# Fitting a nanobody to the hydrophobic face of NEDD8

An exposed hydrophobic patch poses an awkward chemical problem: a binder has to cover nonpolar side chains closely while accommodating the charges and backbone groups around them. The target here was the ubiquitin-like protein NEDD8, at a site that mixed aliphatic residues with arginine, histidine, tryptophan and glycine-containing loops. All structures and binding outcomes described here were computed, with none measured experimentally.

Target sequence: MLIKVKTLTGKEIEIDIEPTDKVERIKERVEEKEGIPPQQQRLIYSGKQMNDEKTAADYKIQGGSVLHLVLWAVGLGLYQL

Starting nanobody: EVQLVESGGGLVQPGGSLRLSCAASGSIDIILDMAWYRQAPGKGRELVAGIRSGGITDYADSVKGRFTISRDNAKNTLYLQMNSLRPEDTAVYYCAFLIYDYRRNTLKAYWGQGTLVTVSS

Predicted starting complex, target first:
Amino acid sequence: MLIKVKTLTGKEIEIDIEPTDKVERIKERVEEKEGIPPQQQRLIYSGKQMNDEKTAADYKIQGGSVLHLVLWAVGLGLYQL
Amino acid sequence: EVQLVESGGGLVQPGGSLRLSCAASGSIDIILDMAWYRQAPGKGRELVAGIRSGGITDYADSVKGRFTISRDNAKNTLYLQMNSLRPEDTAVYYCAFLIYDYRRNTLKAYWGQGTLVTVSS
């Protein structure tokens, strides 16, 4: 299923995921497109920061869902892409 | 919309203390992160301290042990207690909130106007 990942600057990327994919795997697909290491990524869905060990199905993510990406730097993750 | 207003800045002697406040008003759904940044003249804006979702706090190395970030969730207010102030702490201090809006499914950073802190004899 295709989902969108949106940054604070409004950049959108599309990734193809399965309901069984862990959030960790979703971050790897973001890395493939943007070159950002998964450990620097914070993914937010429906106002909650997603846990790497949970799956897309655990968050009820569907085709067309929009995830928010915020970069995780040393300190607080208010950095933008 | 959300508005952030900082207060508590001023002139203080080295070794002194100040407490900054940042009050948020408006339509606020979920606050994910709250932080203080500062910008000294001629320099870039830098992170001072932050509170992440789950209550995890982070501090810049230069302020650890001297500054304490805290919040009052009932008032949507963020605080920065600054102790043992040094001349290099002189800057405009900005608060920032990362807020999720359910209605629009948007995540935005909001910034205050800043409050000046001057540490000088």
């Amino acid at each position: 299923m295709l989902i969108k990942v949106k940054t604070l600057t409004g950049k959108e990327i599309e990734i193809d995921i399965e309901p069984t994919d862990k959030v960790e795997r979703i971050k790897e697909r973001v890395e493939e497109k943007e070159g950002i290491p998964p450990q620097q990524q914070r993914l937010i869905y429906s106002g909650k920061q997603m846990n790497d060990e949970k799956t897309a199905a655990d968050y009820k993510i569907q085709g067309g869902s929009v995830l928010h990406l915020v970069l995780w730097a040393v300190g607080l993750g208010l950095y933008q892409l | 919309e959300v508005q952030l207003v900082e207060s508590g800045g001023g002139l203080v002697q080295p070794g002194g203390s100040l407490r900054l406040s940042c009050a948020a008003s408006g339509s606020i759904d979920i606050i994910l992160d709250m932080a203080w940044y500062r910008q000294a003249p001629g320099k870039g804006r830098e992170l001072v301290a932050g509170i992440r979702s789950g209550g995890i706090t982070d501090y810049a190395d230069s302020v650890k042990g001297r500054f304490t970030i805290s919040r009052d969730n009932a008032k949507n207010t963020l605080y920065l207690q600054m102790n043992s102030l040094r001349p290099e702490d002189t800057a405009v201090y900005y608060c920032a909130f990362l807020i999720y809006d359910y209605r629009r499914n948007t995540l935005k950073a909001y910034w205050g106007q800043g409050t000046l802190v001057t540490v000088s004899s």

Numbering is sequential along each chain and follows no antibody scheme. Each trial was made from, and compared with, the best design so far, called the reference.

## CDR3 and the target's Ser46–Gly47 loop

Trial 1 introduced p.Ala96Phe/p.Tyr100Gln into CDR3, and the variant was expected to be a much weaker binder. In the reference, binder Ala96 grazed target Leu78, while binder Tyr100 lay against target Ser46 and Gly47. Glycine leaves its backbone exposed, offering a good seat for a flat ring. The variant could not be placed reliably, so the cause could have been the lost ring, the added bulk at 96, or both.

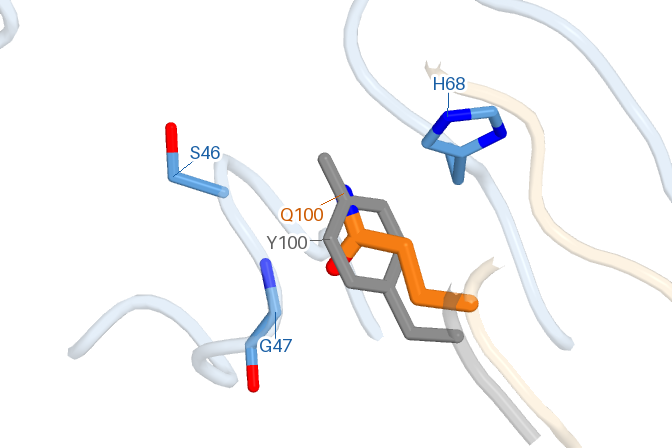
The p.Tyr100Gln edit near target Ser46, Gly47 and His68, with the old side chain gray, the new one orange and target residues blue. These views use one predicted model apiece and draw its polar contacts as dashes; a bond that most other predictions lack is treated as absent in the text.

In trial 2, p.Tyr100Trp/p.Tyr102Ile gave what was expected to be a weaker binder. Both CDR3 tyrosines had faced the same target loop, although Tyr102 only brushed target Ser46. No dependable model of the new complex emerged. Tryptophan kept position 100 aromatic but may have fitted poorly, and the isoleucine could also have contributed.

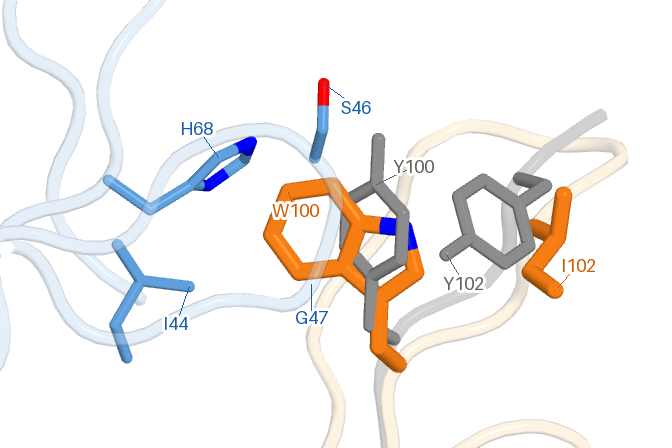
The p.Tyr100Trp/p.Tyr102Ile edits beside target Ile44, Ser46, Gly47 and His68.

## CDR2 beside target Trp72

Trial 3, p.Ile51Val/p.Arg52Tyr, left the expected binding strength about the same, and the starting design remained the reference. Binder position 51 made no consistent target contact with either side chain. Binder Arg52 had rested against target Trp72 and Leu76, whereas tyrosine reached only Trp72. This suggested that the positive charge at 52 was dispensable.

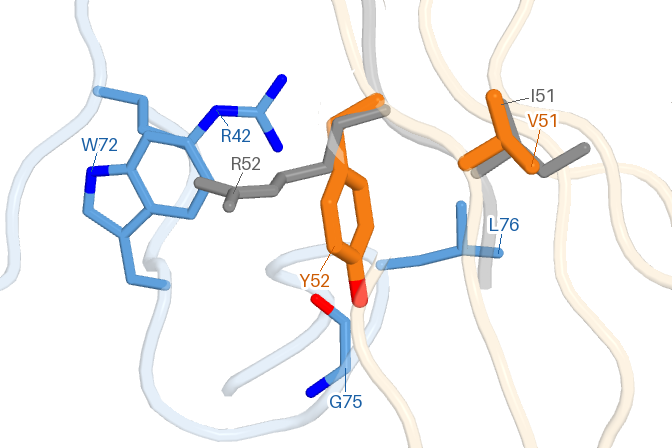
The p.Ile51Val/p.Arg52Tyr edits with target Arg42, Trp72, Gly75 and Leu76.

## Around target Leu8, Gly47 and His68

With p.Ile30Gln/p.Leu107His, the design in trial 4 was expected to be a far weaker binder. Ile30 in CDR1 had made only glancing contact with target Gly47, but Leu107 in CDR3 had nestled against target Leu8 and His68. A polar imidazole plausibly suited that spot less well than leucine did. The variant's placement was uncertain, however, and neither edit was tested alone.

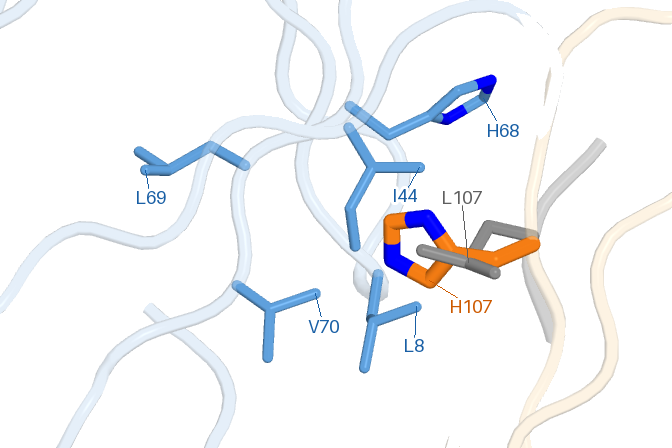
The p.Leu107His edit, overlaid on the reference pose, near target Leu8, Ile44, His68 and Val70.

Trial 5 made the single edit p.Tyr100Arg, and a much weaker binder was expected. The tyrosine's contact with target Ser46 and Gly47 gave way to a complex that could not be modelled with confidence. Here the loss belonged to binder position 100 alone, probably because a flexible, charged chain could not reproduce the ring's fit against the loop.

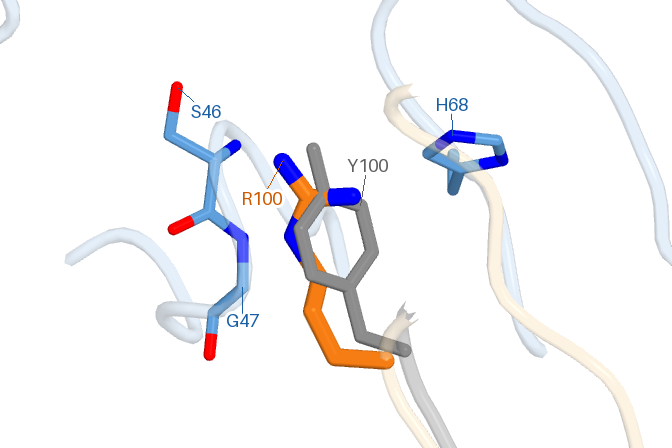
The p.Tyr100Arg edit, superimposed on the reference pose, with target Ser46, Gly47 and His68.

The pair in trial 6, p.Gly50Leu/p.Leu107Met, was expected to make a weaker binder. Gly50 in CDR2 had been just within reach of target Leu76, so a leucine there may have been crowded. Methionine kept binder position 107 nonpolar but gave up the branched shape that had met target Leu8 and His68. Without a trustworthy pose, both explanations stayed tentative.

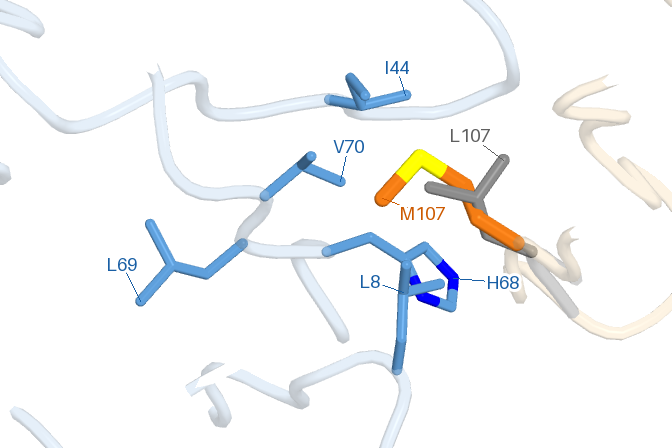
The p.Leu107Met edit, laid over the reference pose, among target Leu8, Ile44, His68 and Val70.

## CDR2 across target Trp72 and Leu76

Trial 7 tested p.Arg52Trp, which was expected to give a stronger binder and became the reference. The new tryptophan touched target Trp72 and Leu76, just as arginine had. Since the partners were the same, the gain probably came from the quality of the fit: a broad, rigid indole can cover nonpolar neighbours without pulling a charge out of water.

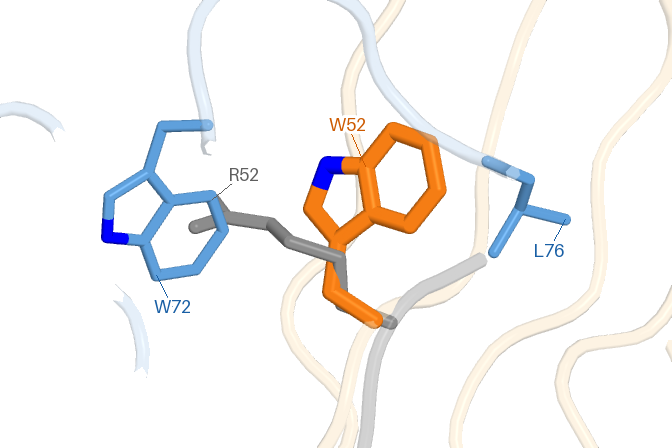
The p.Arg52Trp edit next to target Trp72 and Leu76.

After p.Trp52Tyr/p.Tyr102Glu in trial 8, the nanobody was expected to be a weaker binder, so Trp52 stayed. Tyrosine at 52 again met target Trp72 but missed Leu76, consistent with the smaller ring covering less. Binder Tyr102 had lacked a persistent contact in this reference, while Glu102 hydrogen-bonded to the backbone of target Ser46 and Gly47 and leaned on His68. The pose also shifted, and these new contacts did not add up to a net gain.

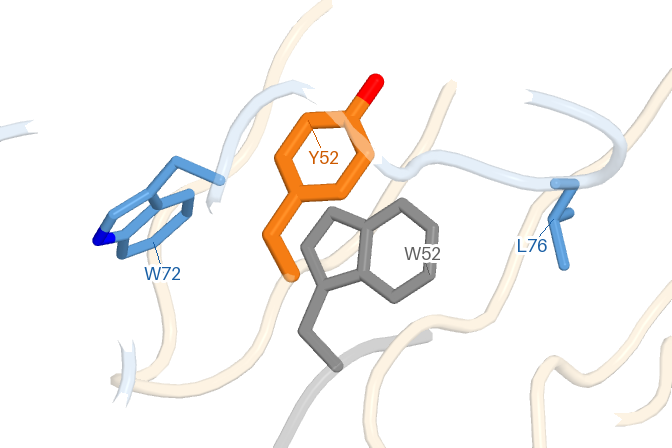
The p.Trp52Tyr edit beside target Trp72 and Leu76.

## CDR1 and CDR3 along the target's strands

Trial 9 combined p.Asp33Glu/p.Leu98Ile, and the result was expected to be a much weaker binder. Asp33 in CDR1 had formed a salt bridge with target Arg42, and Leu98 in CDR3 had sat against target Leu8 and Val70. Both edits preserved chemical class, yet no reliable pose was found. The longer acid or isoleucine's branch next to the backbone may have upset a close fit.

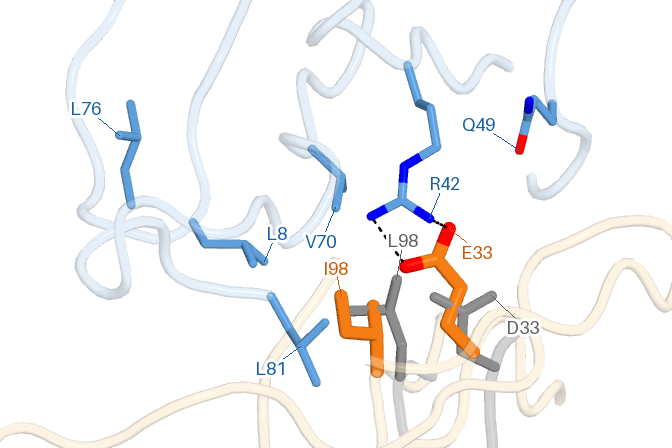
The p.Asp33Glu/p.Leu98Ile edits with target residues including Leu8, Arg42, Gln49 and Val70.

For trial 10, the edits were p.Tyr102Arg/p.Thr106Asp, and the expectation was a stronger binder. Both were carried forward. Neither residue at binder position 102 held a lasting target contact, and Asp106, like the threonine before it, only skimmed target His68. The contacts did not explain this gain.

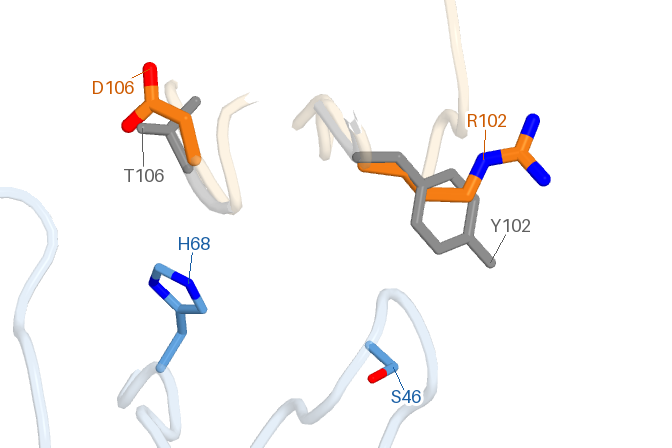
The p.Tyr102Arg/p.Thr106Asp edits with target Ser46 and His68.

Trial 11 brought in p.Asp33Asn/p.Ala109Leu. This design was expected to be a much stronger binder and took over as the reference. Binder position 33 exchanged its salt bridge with target Arg42 for contact with Trp72, and Leu109 in CDR3 reached target Leu78, where alanine had made no regular contact.

The pose moved as well. In the binder's framework, Tyr37 gained a hydrogen bond to the backbone of target Leu78, and Leu47 picked up target Trp72 and Gly77. Binder Ser53 parted from target Gln49, and binder Trp111 from target Leu81. Closer seating against the target's Trp72–Leu78 stretch plausibly outweighed the lost interactions, although neither edit could be credited separately.

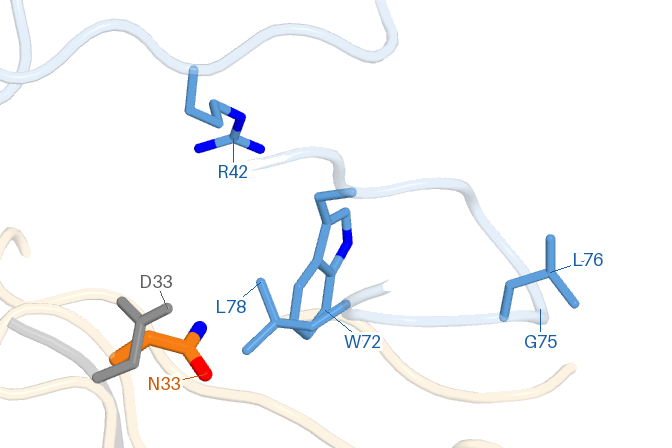
The p.Asp33Asn edit among target Arg42, Trp72, Gly75, Leu76 and Leu78.

## Target Trp72 and the Leu8–Val70 patch

In trial 12, p.Asp58Trp/p.Leu107Arg was expected to produce a far weaker binder. Asp58 in CDR2 had both touched and hydrogen-bonded to target Trp72, and tryptophan offered no comparable side-chain acceptor. Arginine brought a charge to where binder Leu107 had covered target Leu8 and His68. Either could have hurt, and the variant had no convincing bound arrangement.

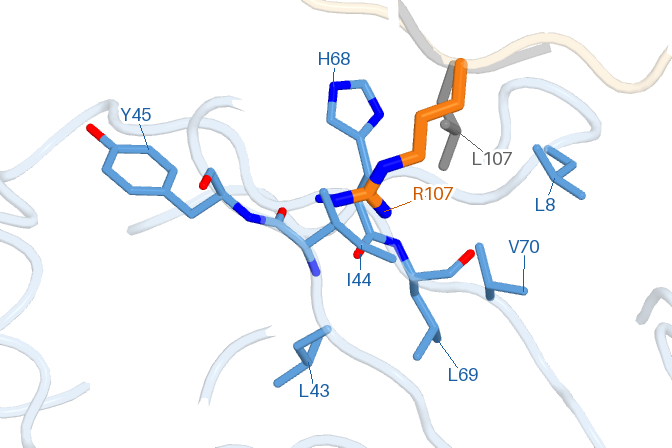
The p.Leu107Arg edit, overlaid on the reference pose, near target Leu8, Ile44, His68 and Val70.

Trial 13 carried p.Asp58Arg/p.Leu98Tyr and was likewise expected to be a much weaker binder. Arginine replaced the acceptor beside target Trp72 with a long, positive donor, while tyrosine put a larger, polar-tipped ring where leucine had met target Leu8 and Val70. Both were plausible mismatches, but the modelled complex was too uncertain to distinguish them.

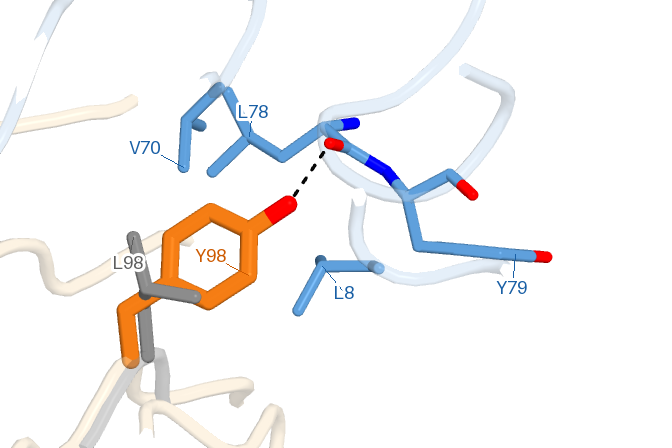
The p.Leu98Tyr edit with target Leu8, Val70, Leu78 and Tyr79.

From p.Asn33Tyr/p.Asp58Ile in trial 14, a weaker binder was expected. Binder Tyr33 contacted target Leu78 instead of Trp72. Binder Ile58 stayed against Trp72 but lacked aspartate's hydrogen bond. Together, the edits appeared to loosen the hold on this target tryptophan despite adding nonpolar surface.

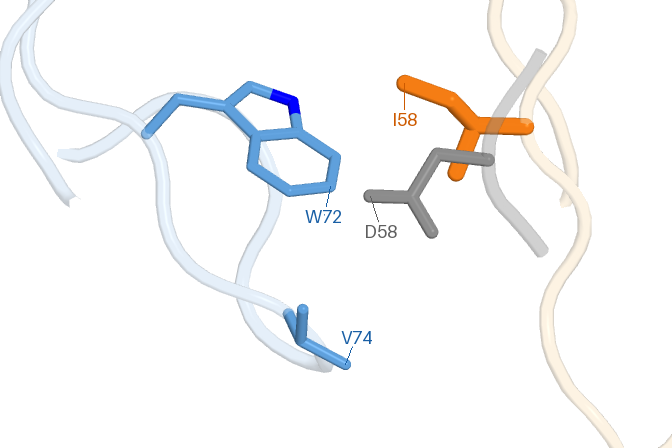
The p.Asp58Ile edit beside target Trp72 and Val74.

Trial 15 changed one residue, p.Leu98Trp, and the variant was expected to be a much weaker binder. Tryptophan kept the contacts with target Leu8 and Val70 and added Leu78, but binder Asn105 lost a hydrogen bond to target His68. The bulky ring may have displaced nearby parts of CDR3. Alongside the paired edits to isoleucine and tyrosine, this suggested that position 98 depended on leucine's particular shape.

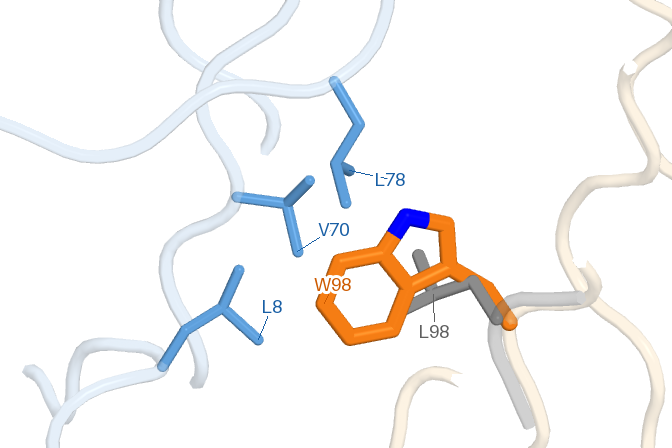
The p.Leu98Trp edit near target Leu8, Val70 and Leu78.

## CDR1 over target Ile44

With p.Leu32Gln/p.Tyr100Arg, trial 16 yielded what was expected to be a far weaker binder. Binder Leu32 had covered target Ile44, and binder Tyr100 had spanned target Ser46, Gly47 and His68. The variant could not be positioned with confidence. Arginine at 100 had already been costly alone, so any extra penalty from a polar residue at 32 remained unknown.

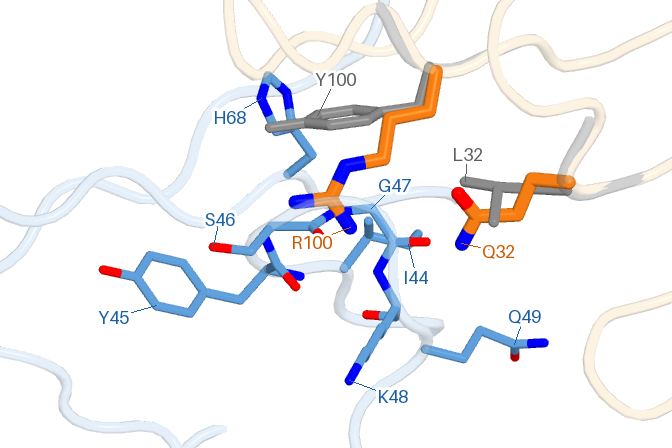
The p.Leu32Gln/p.Tyr100Arg edits, superimposed on the reference pose, around target Ile44, Ser46, Gly47 and His68.

Trial 17 applied p.Leu32Ile/p.Leu109Met, which was expected to give a binder of similar strength and was not kept. Binder Ile32 retained target Ile44 and added Gly47, binder Met109 still met target Leu78, and binder Leu98 now reached Leu78 too. Both edited positions seemed to tolerate a similar nonpolar side chain, though opposing effects could have cancelled.

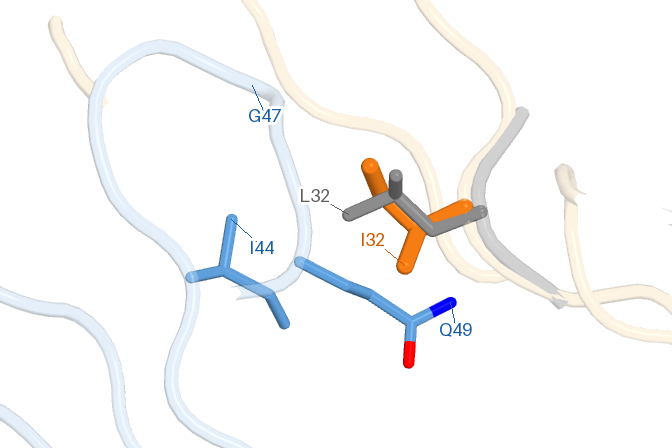
The p.Leu32Ile edit with target Ile44, Gly47 and Gln49.

## The whole interface

The best design came from trial 11 and carried p.Asp33Asn/p.Arg52Trp/p.Tyr102Arg/p.Thr106Asp/p.Ala109Leu. It was expected to be a much stronger binder than the starting nanobody, and its interface was modelled with confidence.

Final sequence: EVQLVESGGGLVQPGGSLRLSCAASGSIDIILNMAWYRQAPGKGRELVAGIWSGGITDYADSVKGRFTISRDNAKNTLYLQMNSLRPEDTAVYYCAFLIYDRRRNDLKLYWGQGTLVTVSS

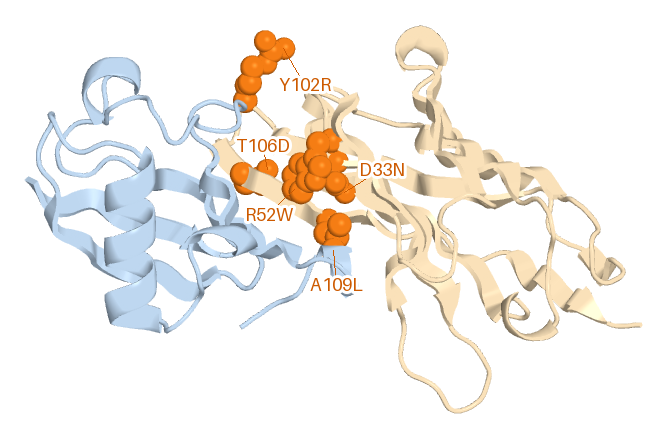
The final complex, with the target pale blue, the binder pale orange and side chains that differ from the start shown as orange spheres.

The predictions favored medium-sized nonpolar side chains over the target's aliphatic surface: binder Leu32 on target Ile44, Leu98 on Leu8 and Val70, Leu107 on Leu8 and His68, and Leu109 on Leu78. Beside these, they favored keeping binder Tyr100 against the target's Ser46–Gly47 loop and binder Asn105 hydrogen-bonded to target His68.

Around target Trp72, the preferred arrangement combined a large aromatic at binder position 52, a hydrogen-bonding aspartate at 58 and a neutral asparagine at 33, the last introduced only together with Leu109. In the final pose, binder Trp52 lay against target Arg42, Gln49 and Trp72, while framework Tyr37 and Leu47 held the target's Gly75–Leu78 stretch. Binder Arg102 and Asp106 were favored as a pair, for no evident structural reason.

The predictions argued most directly against arginine at binder position 100 and tryptophan at 98. On the less certain evidence of paired edits, they also discouraged polar or charged residues at 107, loss of the acceptor at 58, and other departures from tyrosine at 100 or leucine at 98.